# Reading the interface between a nanobody and ribosomal protein bS20

The target, small ribosomal subunit protein bS20 from Lacticaseibacillus paracasei: MPQIKSAIKRVKTQEAARVRNIAQMNAMRTAVKKFKTATEQNADNSQDLYKAAARAIDMANSKGLIKKNKAGRDKSRLSALLNK

The starting binder, a 121-residue nanobody: QVQLVETGGGLVQPGGSLRLSCTASGFTVYDHVMNWVRQAPGKGLEWLSGIMYGDNTLYYADSVKGRFTISRDNAKNTLYLQMNSLQPDDTAVYFCARFEDSGKTSAGVYWGQGTQVTVSS

Folding the sequences together gives this model.
Amino acid sequence: MPQIKSAIKRVKTQEAARVRNIAQMNAMRTAVKKFKTATEQNADNSQDLYKAAARAIDMANSKGLIKKNKAGRDKSRLSALLNK
Amino acid sequence: QVQLVETGGGLVQPGGSLRLSCTASGFTVYDHVMNWVRQAPGKGLEWLSGIMYGDNTLYYADSVKGRFTISRDNAKNTLYLQMNSLQPDDTAVYFCARFEDSGKTSAGVYWGQGTQVTVSS
């Protein structure tokens, strides 16, 4: 392939958006699971994992993949685990 | 200028393994969520795996979980995909990708030219 710009345009915009949304939802699911597992094990990095999960939830909400009220409820549930 | 270059593809028998590499320039892979996607002949894109910036959290599509492993080497600014137990259905052009994760704007996608993986007996 001769130049980078032609490679960037190989994939249609709607396909790129679809796979990006799939990647974001999987990122959120995995970050939440990683945090929950860490709290069950009383791992020292639970606070850092909470921040990563909360960020992933906020990113999914900003992209319209989950609604604002769900994002708020999910973060609240995770915060409660951190305090136990 | 953002550039991604995929290498490591080739012909492999069913059950075999390949390791793909993606070398980046124009940005630091550690600072971004990086992904692997593929496109099989006549098909659309399929997201496979991602790696989160910061804590290196790894994400996988169910279709490849347990068989594929994403990783990166920050010193080489390179992303990897180790693919094991390959089957004919894994035949595709494989791309590494940086999805823009900022804001409300329609963000572009950066990816390379792709590398062909063919699984055939």
């Amino acid at each position: 392939m001769p130049q980078i710009k032609s490679a960037i345009k190989r994939v249609k915009t709607q396909e790129a958006a679809r796979v990006r949304n799939i990647a974001q939802m999987n990122a959120m699911r995995t970050a939440v699971k990683k945090f929950k597992t860490a709290t069950e094990q009383n791992a020292d990095n639970s606070q850092d994992l909470y921040k990563a999960a909360a960020r992933a939830i906020d990113m999914a909400n900003s992209k319209g993949l989950i609604k604002k009220n769900k994002a708020g409820r999910d973060k609240s549930r995770l915060s409660a685990l951190l305090n136990k | 200028q953002v550039q991604l270059v995929e290498t490591g593809g080739g012909l492999v028998q069913p059950g075999g393994s390949l390791r793909l590499s993606c070398t980046a320039s124009g940005f630091t892979v550690y600072d971004h969520v990086m992904n692997w996607v593929r496109q099989a002949p006549g098909k659309g894109l399929e997201w496979l795996s991602g790696i989160m910036y910061g804590d290196n959290t790894l994400y996988y599509a169910d279709s490849v979980k347990g068989r594929f492993t994403i990783s990166r080497d920050n010193a080489k600014n390179t992303l990897y995909l180790q693919m094991n137990s390959l089957q004919p259905d894994d035949t595709a052009v494989y791309f590494c990708a940086r999805f823009e994760d900022s804001g409300k704007t329609s963000a572009g996608v950066y990816w390379g030219q792709g590398t062909q993986v063919t699984v055939s007996s």

The site is a largely helical surface where alanines and a valine lie among lysines and arginines. The binder's framework and CDR3 loop meet the stretch around target Val19, while its CDR2 loop reaches target Thr30, Lys34 and Arg55. Residues are numbered sequentially along each chain, not by an antibody scheme.

All structures and binding outcomes here come from computational prediction, not from measurement. Each mutant is compared with the parent, meaning the best design so far.

## CDR2 and the flanks of CDR3

The first substitution, T57F, replaces a CDR2 threonine that hydrogen-bonds to target Lys34. Predicted affinity increases slightly, and the mutant becomes the parent. The binder shifts, with Phe57 resting against target Ala31, Leu49 and Ala52. Covering this nonpolar patch with an aromatic ring probably repays the lost hydrogen bond.

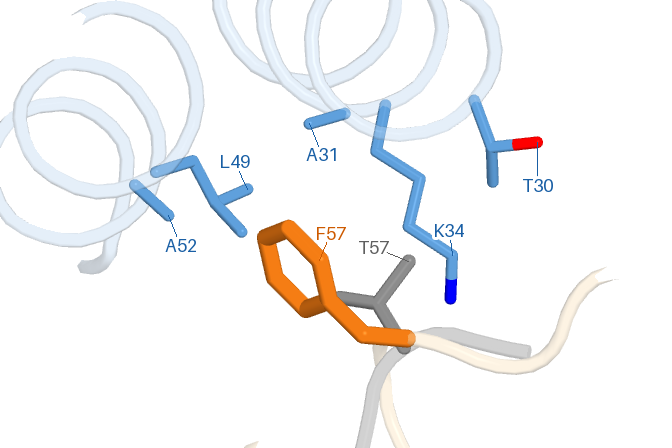
T57F, with the old side chain in gray, the new one in orange, and target Thr30, Ala31, Lys34, Leu49 and Ala52 in blue. Only one of the repeated predictions is pictured each time, with dashes for its possible hydrogen bonds; the text counts only contacts that most of the models share.

Next, V33D and V109E make two binder valines acidic. Val33 in CDR1 has no steady target contact, and Val109 in CDR3 only grazes target Ala16. The pair is predicted to stabilize the complex and is carried forward. The pose changes, but neither new residue finds a steady partner. General attraction to this basic target may help, though the contacts do not explain the gain.

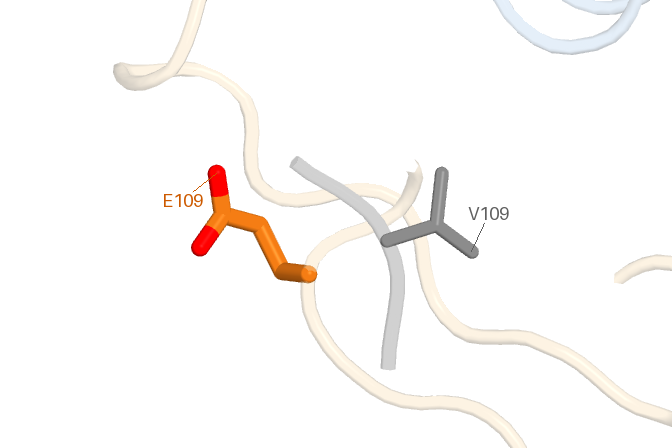
V109E, with the old binder laid onto the new pose and no target residue close enough to draw.

T105S removes a methyl group from a CDR3 residue with no lasting target contact. Predicted affinity is essentially unchanged, so the parent stays. Ser105 is equally unengaged, and the contacts gained elsewhere as the binder moves bring no evident benefit.

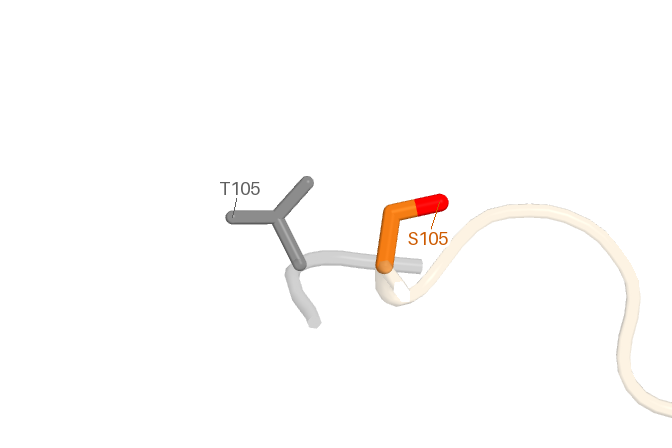
T105S, with the old binder overlaid on the new pose and no target residue within drawing range.

T105S then returns alongside D55S and L58T in CDR2, where Asp55 has no steady partner and Leu58 brushes target Thr30. This mutant is expected to be a stronger binder, and all three substitutions are kept. Thr58 makes a backbone hydrogen bond to target Lys34, Ser55 lightly touches target Arg55, and Ser105 remains free. Binder Tyr53 and Tyr60 gain backbone hydrogen bonds to target Arg55 and Asn26, respectively. Since T105S alone is neutral, the CDR2 pair probably helps the loop settle, though neither can be credited separately.

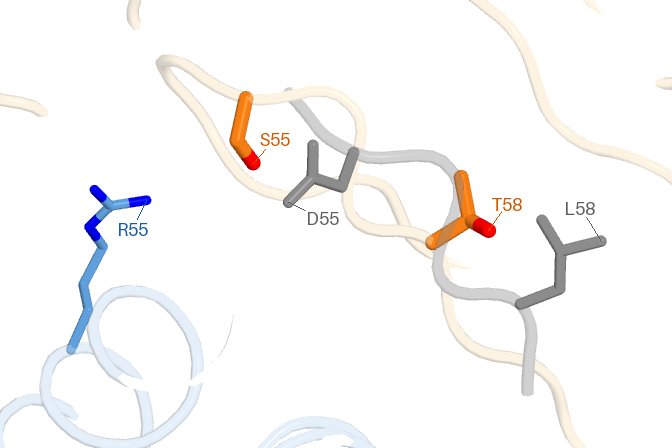
L58T and D55S, shown with target Arg55.

## Position 53 and target Arg55

Y53G strips away the binder tyrosine's ring, at a position that lies against target Arg55 and forms a backbone hydrogen bond with it. The complex is predicted to be about as stable as before, and the parent is retained. Gly53 loses these contacts, but binder Asp33 gains a salt bridge to the same arginine, which may compensate.

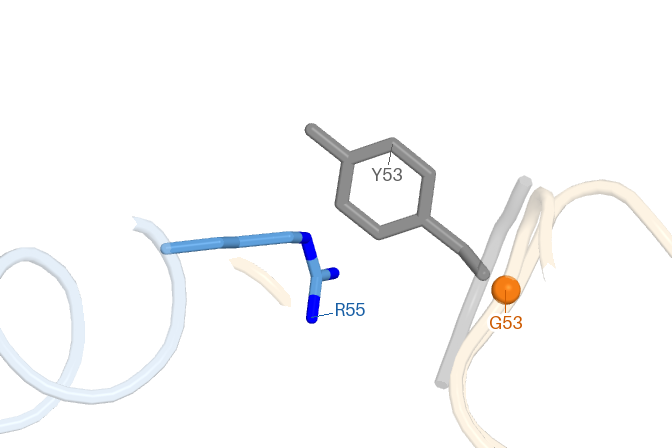
Y53G beside target Arg55.

Y53W gives the same position a larger ring in place of the tyrosine facing target Arg55. It is predicted to stabilize the complex slightly and joins the parent. Trp53 keeps both the packing and the backbone hydrogen bond. A broad indole may suit arginine's flat, charged group a little better, although the glycine result suggests that a ring is not essential.

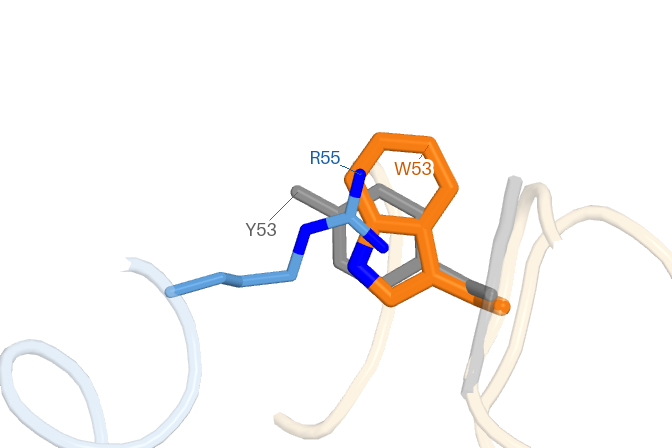
Y53W beside target Arg55.

## Both loops along the helical face

T58E and D101W alter binder Thr58, with its backbone hydrogen bond to target Lys34, and Asp101, which skims target Met59 and Lys63. Predicted affinity decreases sharply, and the pair is dropped. Trp101 contacts target Gln24, Met59, Ala60 and Lys63, but the binder shifts and loses the backbone hydrogen bonds at positions 58 and 53. New CDR3 packing may come at the cost of CDR2's fit, though either substitution could be responsible.

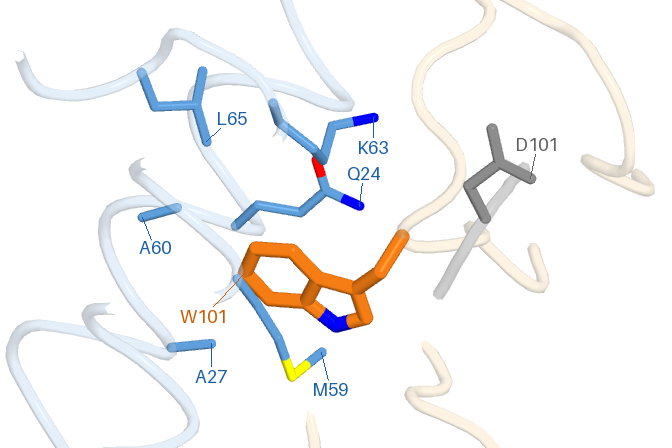
D101W among target Gln24, Ala27, Met59, Ala60, Lys63 and Leu65.

Binder Tyr59 lies across target Asn26, Ala27 and Thr30, and Y59S exchanges it for a small polar residue. The mutant is expected to be a much weaker binder. Ser59 no longer reaches target Ala27, the pose moves, and binder Trp47 loses target Val19. The ring probably fills the space over the small alanine and steadies the surrounding interface.

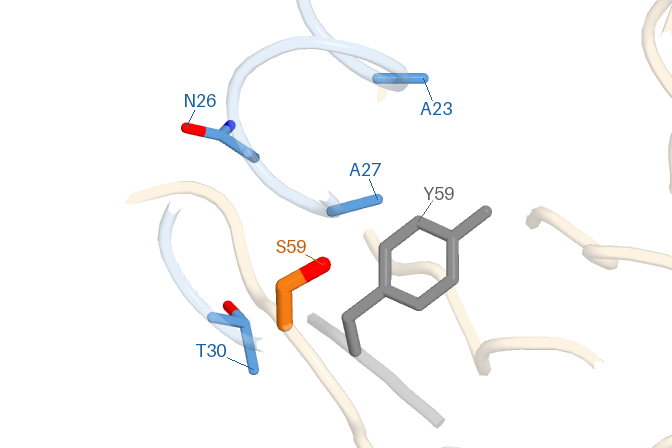
Y59S with target Ala23, Asn26, Ala27 and Thr30.

M52E replaces the binder methionine that touches target Ala52 and Arg55, while S102N changes a CDR3 residue without a steady contact. Together they are predicted to destabilize the complex greatly. Glu52 forms a salt bridge with target Arg55 and Asn102 grazes target Met59, but binder Phe57 comes away from target Leu49 and Ala52. A charge beside this nonpolar patch may cost more than the salt bridge returns, although its effect is not isolated.

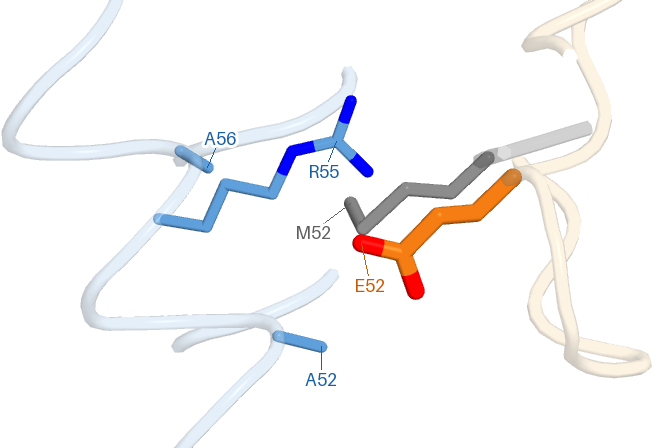
M52E with target Ala52, Arg55 and Ala56.

F57E and Y59L change two CDR2 aromatics. In the parent, Phe57 covers target Thr30, Ala31, Lys34, Leu49 and Ala52, next to Tyr59 on target Asn26, Ala27 and Thr30. Predicted affinity decreases steeply. Glu57 keeps only target Thr30 and Lys34, and Leu59 only target Asn26. Uncovering the alanines and leucine is the likely cost, and placing an acid near the lysine does not make up for it.

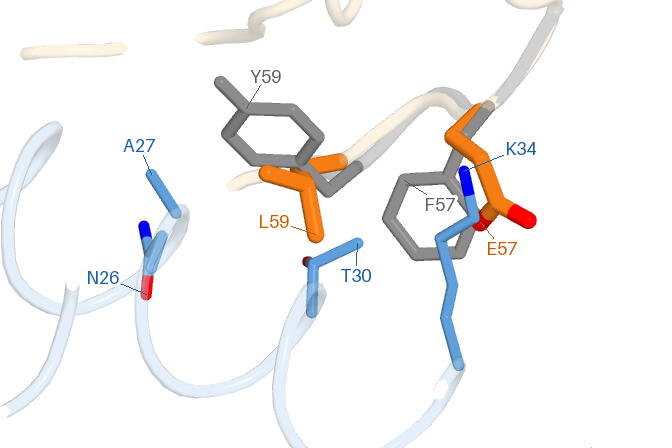
F57E and Y59L with target Asn26, Ala27, Thr30 and Lys34, the old binder laid onto the new pose.

D101M changes only the binder aspartate that lightly touches target Met59 and Lys63. It is predicted to destabilize the complex severely. Met101 lies against target Met59 and makes a backbone hydrogen bond to target Lys63, yet the binder shifts and its Met52 and Trp53 lose contacts with target Arg55. The resemblance to the Trp101 mutant suggests that a large nonpolar residue here draws CDR2 out of position.

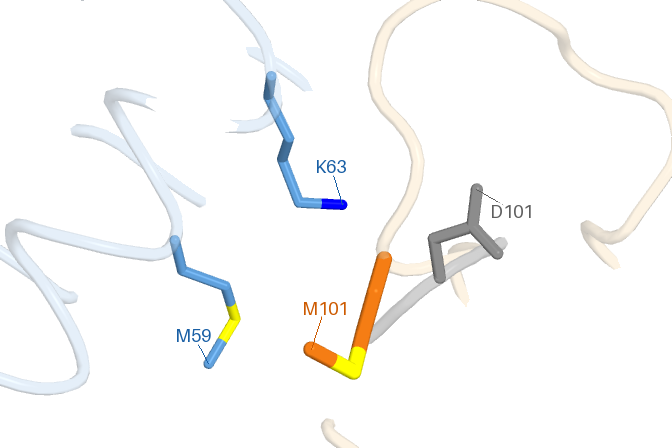
D101M with target Met59 and Lys63.

## Around target Arg20 and Arg55

G108K adds a lysine at a CDR3 position with no steady contact, and E109D shortens the binder glutamate, which in this parent forms a salt bridge with target Arg20. The mutant is expected to be a weaker binder. Lys108 reaches target Met1 and Pro2, and Asp109 keeps the bridge. However, the pose shifts, and framework Trp47 and Trp111 lose target Val19 and Ala16, respectively, which may outweigh the new contacts.

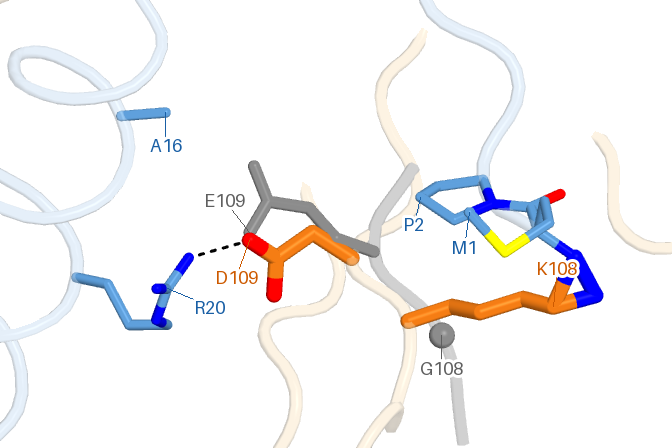
G108K and E109D with target Met1, Pro2, Ala16 and Arg20.

Another mutant combines M52I, E100S and G103P. Binder Met52 contacts target Ala52 and Arg55, Glu100 leans on target Arg20, and Gly103 has no steady partner. A large decrease in predicted affinity follows. Ile52 and Ser100 make only glancing contacts, while Pro103 meets target Lys63. Branching at 52, lost charge at 100 or a stiffer loop could each contribute.

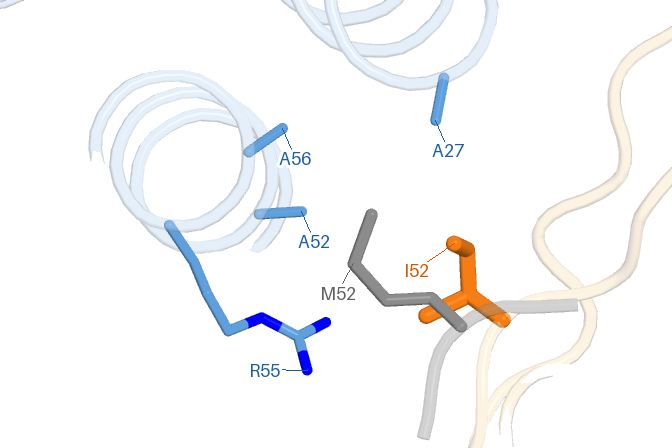
M52I with target Ala27, Ala52, Arg55 and Ala56.

E109D now appears alone, shortening the side chain that bridges to target Arg20. It is predicted to destabilize the complex. The salt bridge survives, but binder Phe99, Glu100 and Trp111 lose contact with target Ala23, Arg20 and Val19, respectively. Glutamate's extra length probably lets the charges pair without disturbing the neighbors, which could also explain the result with G108K.

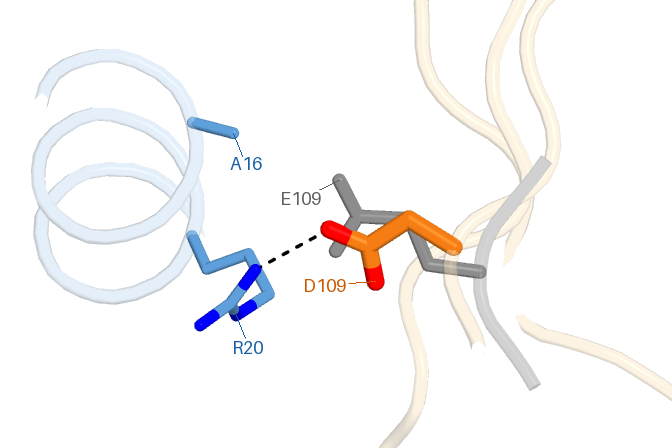
E109D with target Ala16 and Arg20.

M52Q swaps the binder methionine lying against target Ala52 and Arg55 for a polar residue of similar length. Predicted affinity holds about level, and the parent stays. Gln52 keeps both contacts and hydrogen-bonds to the backbone of target Ala52. Read beside the glutamate and isoleucine mutants, this suggests that reach and neutrality matter more here than strict hydrophobicity.

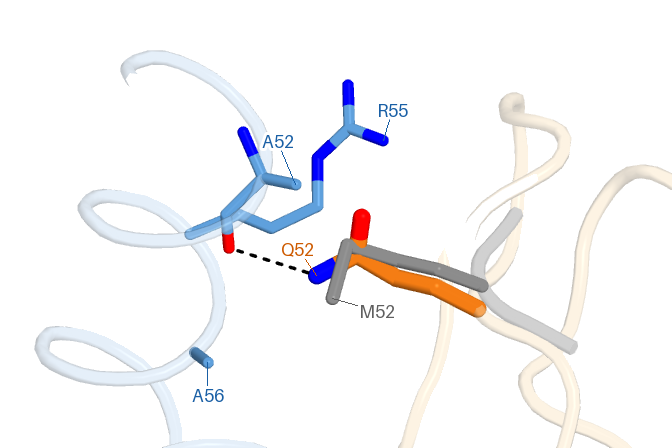
M52Q with target Ala52, Arg55 and Ala56.

F99I replaces the CDR3 ring that spans target Val19, Arg20 and Ala23. The result is expected to be a weaker binder. Ile99 retains the valine and arginine but misses the alanine, and nearby framework contacts loosen. Nonpolar character alone seems insufficient without the ring's breadth.

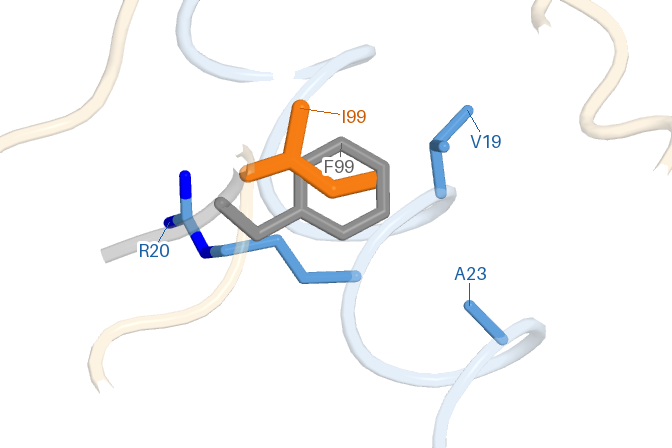
F99I with target Val19, Arg20 and Ala23.

W53S puts serine in place of the binder tryptophan that holds target Arg55 through packing and a backbone hydrogen bond. Predicted affinity decreases slightly. Ser53 hydrogen-bonds to the arginine, and binder Asp33 again forms a salt bridge with it. As with glycine, that bridge may cushion the loss of the ring.

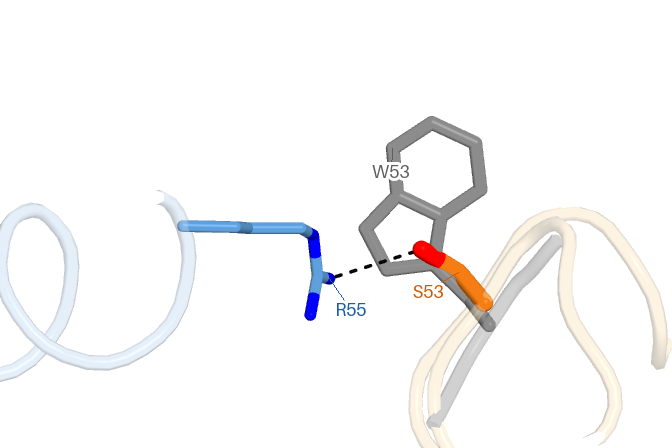
W53S beside target Arg55.

## The whole interface

The best design overall is the parent established by Y53W, carrying V33D, Y53W, D55S, T57F, L58T, T105S and V109E. It is expected to be a much stronger binder than the starting nanobody, and its interface is predicted with confidence.

Its sequence: QVQLVETGGGLVQPGGSLRLSCTASGFTVYDHDMNWVRQAPGKGLEWLSGIMWGSNFTYYADSVKGRFTISRDNAKNTLYLQMNSLQPDDTAVYFCARFEDSGKSSAGEYWGQGTQVTVSS

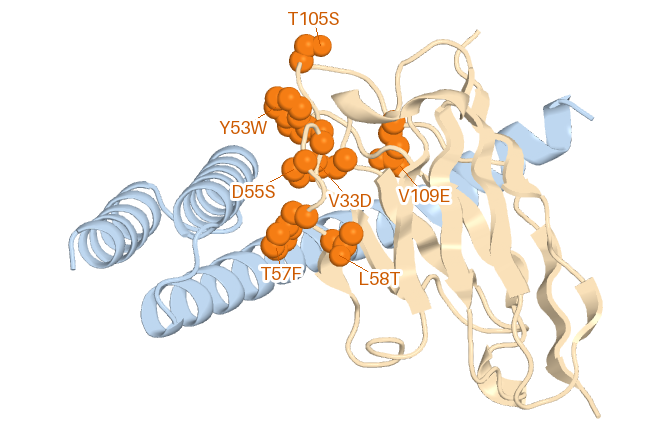
The final complex, with the target in pale blue, the binder in pale orange, and side chains that differ from the start as orange spheres.

Against this target, the predictions favor broad aromatic side chains over the alanine-rich helical surface: binder Phe57 on target Ala31, Leu49 and Ala52, Tyr59 over target Ala27, and Phe99 across target Val19 and Ala23. Framework Leu45, Trp47 and Trp111 extend this packing, while binder positions 45, 53, 58 and 60 supply backbone hydrogen bonds.

Beside target Arg55, they favor a long, uncharged methionine or glutamine at binder position 52 and, mildly, tryptophan at 53. Opposite target Arg20, glutamate at 109 is preferred to aspartate. They disfavor large nonpolar residues at 101, smaller replacements for the rings at 59 and 99, and substitutions that gain a local contact or salt bridge while pulling CDR2 away from the target's helices.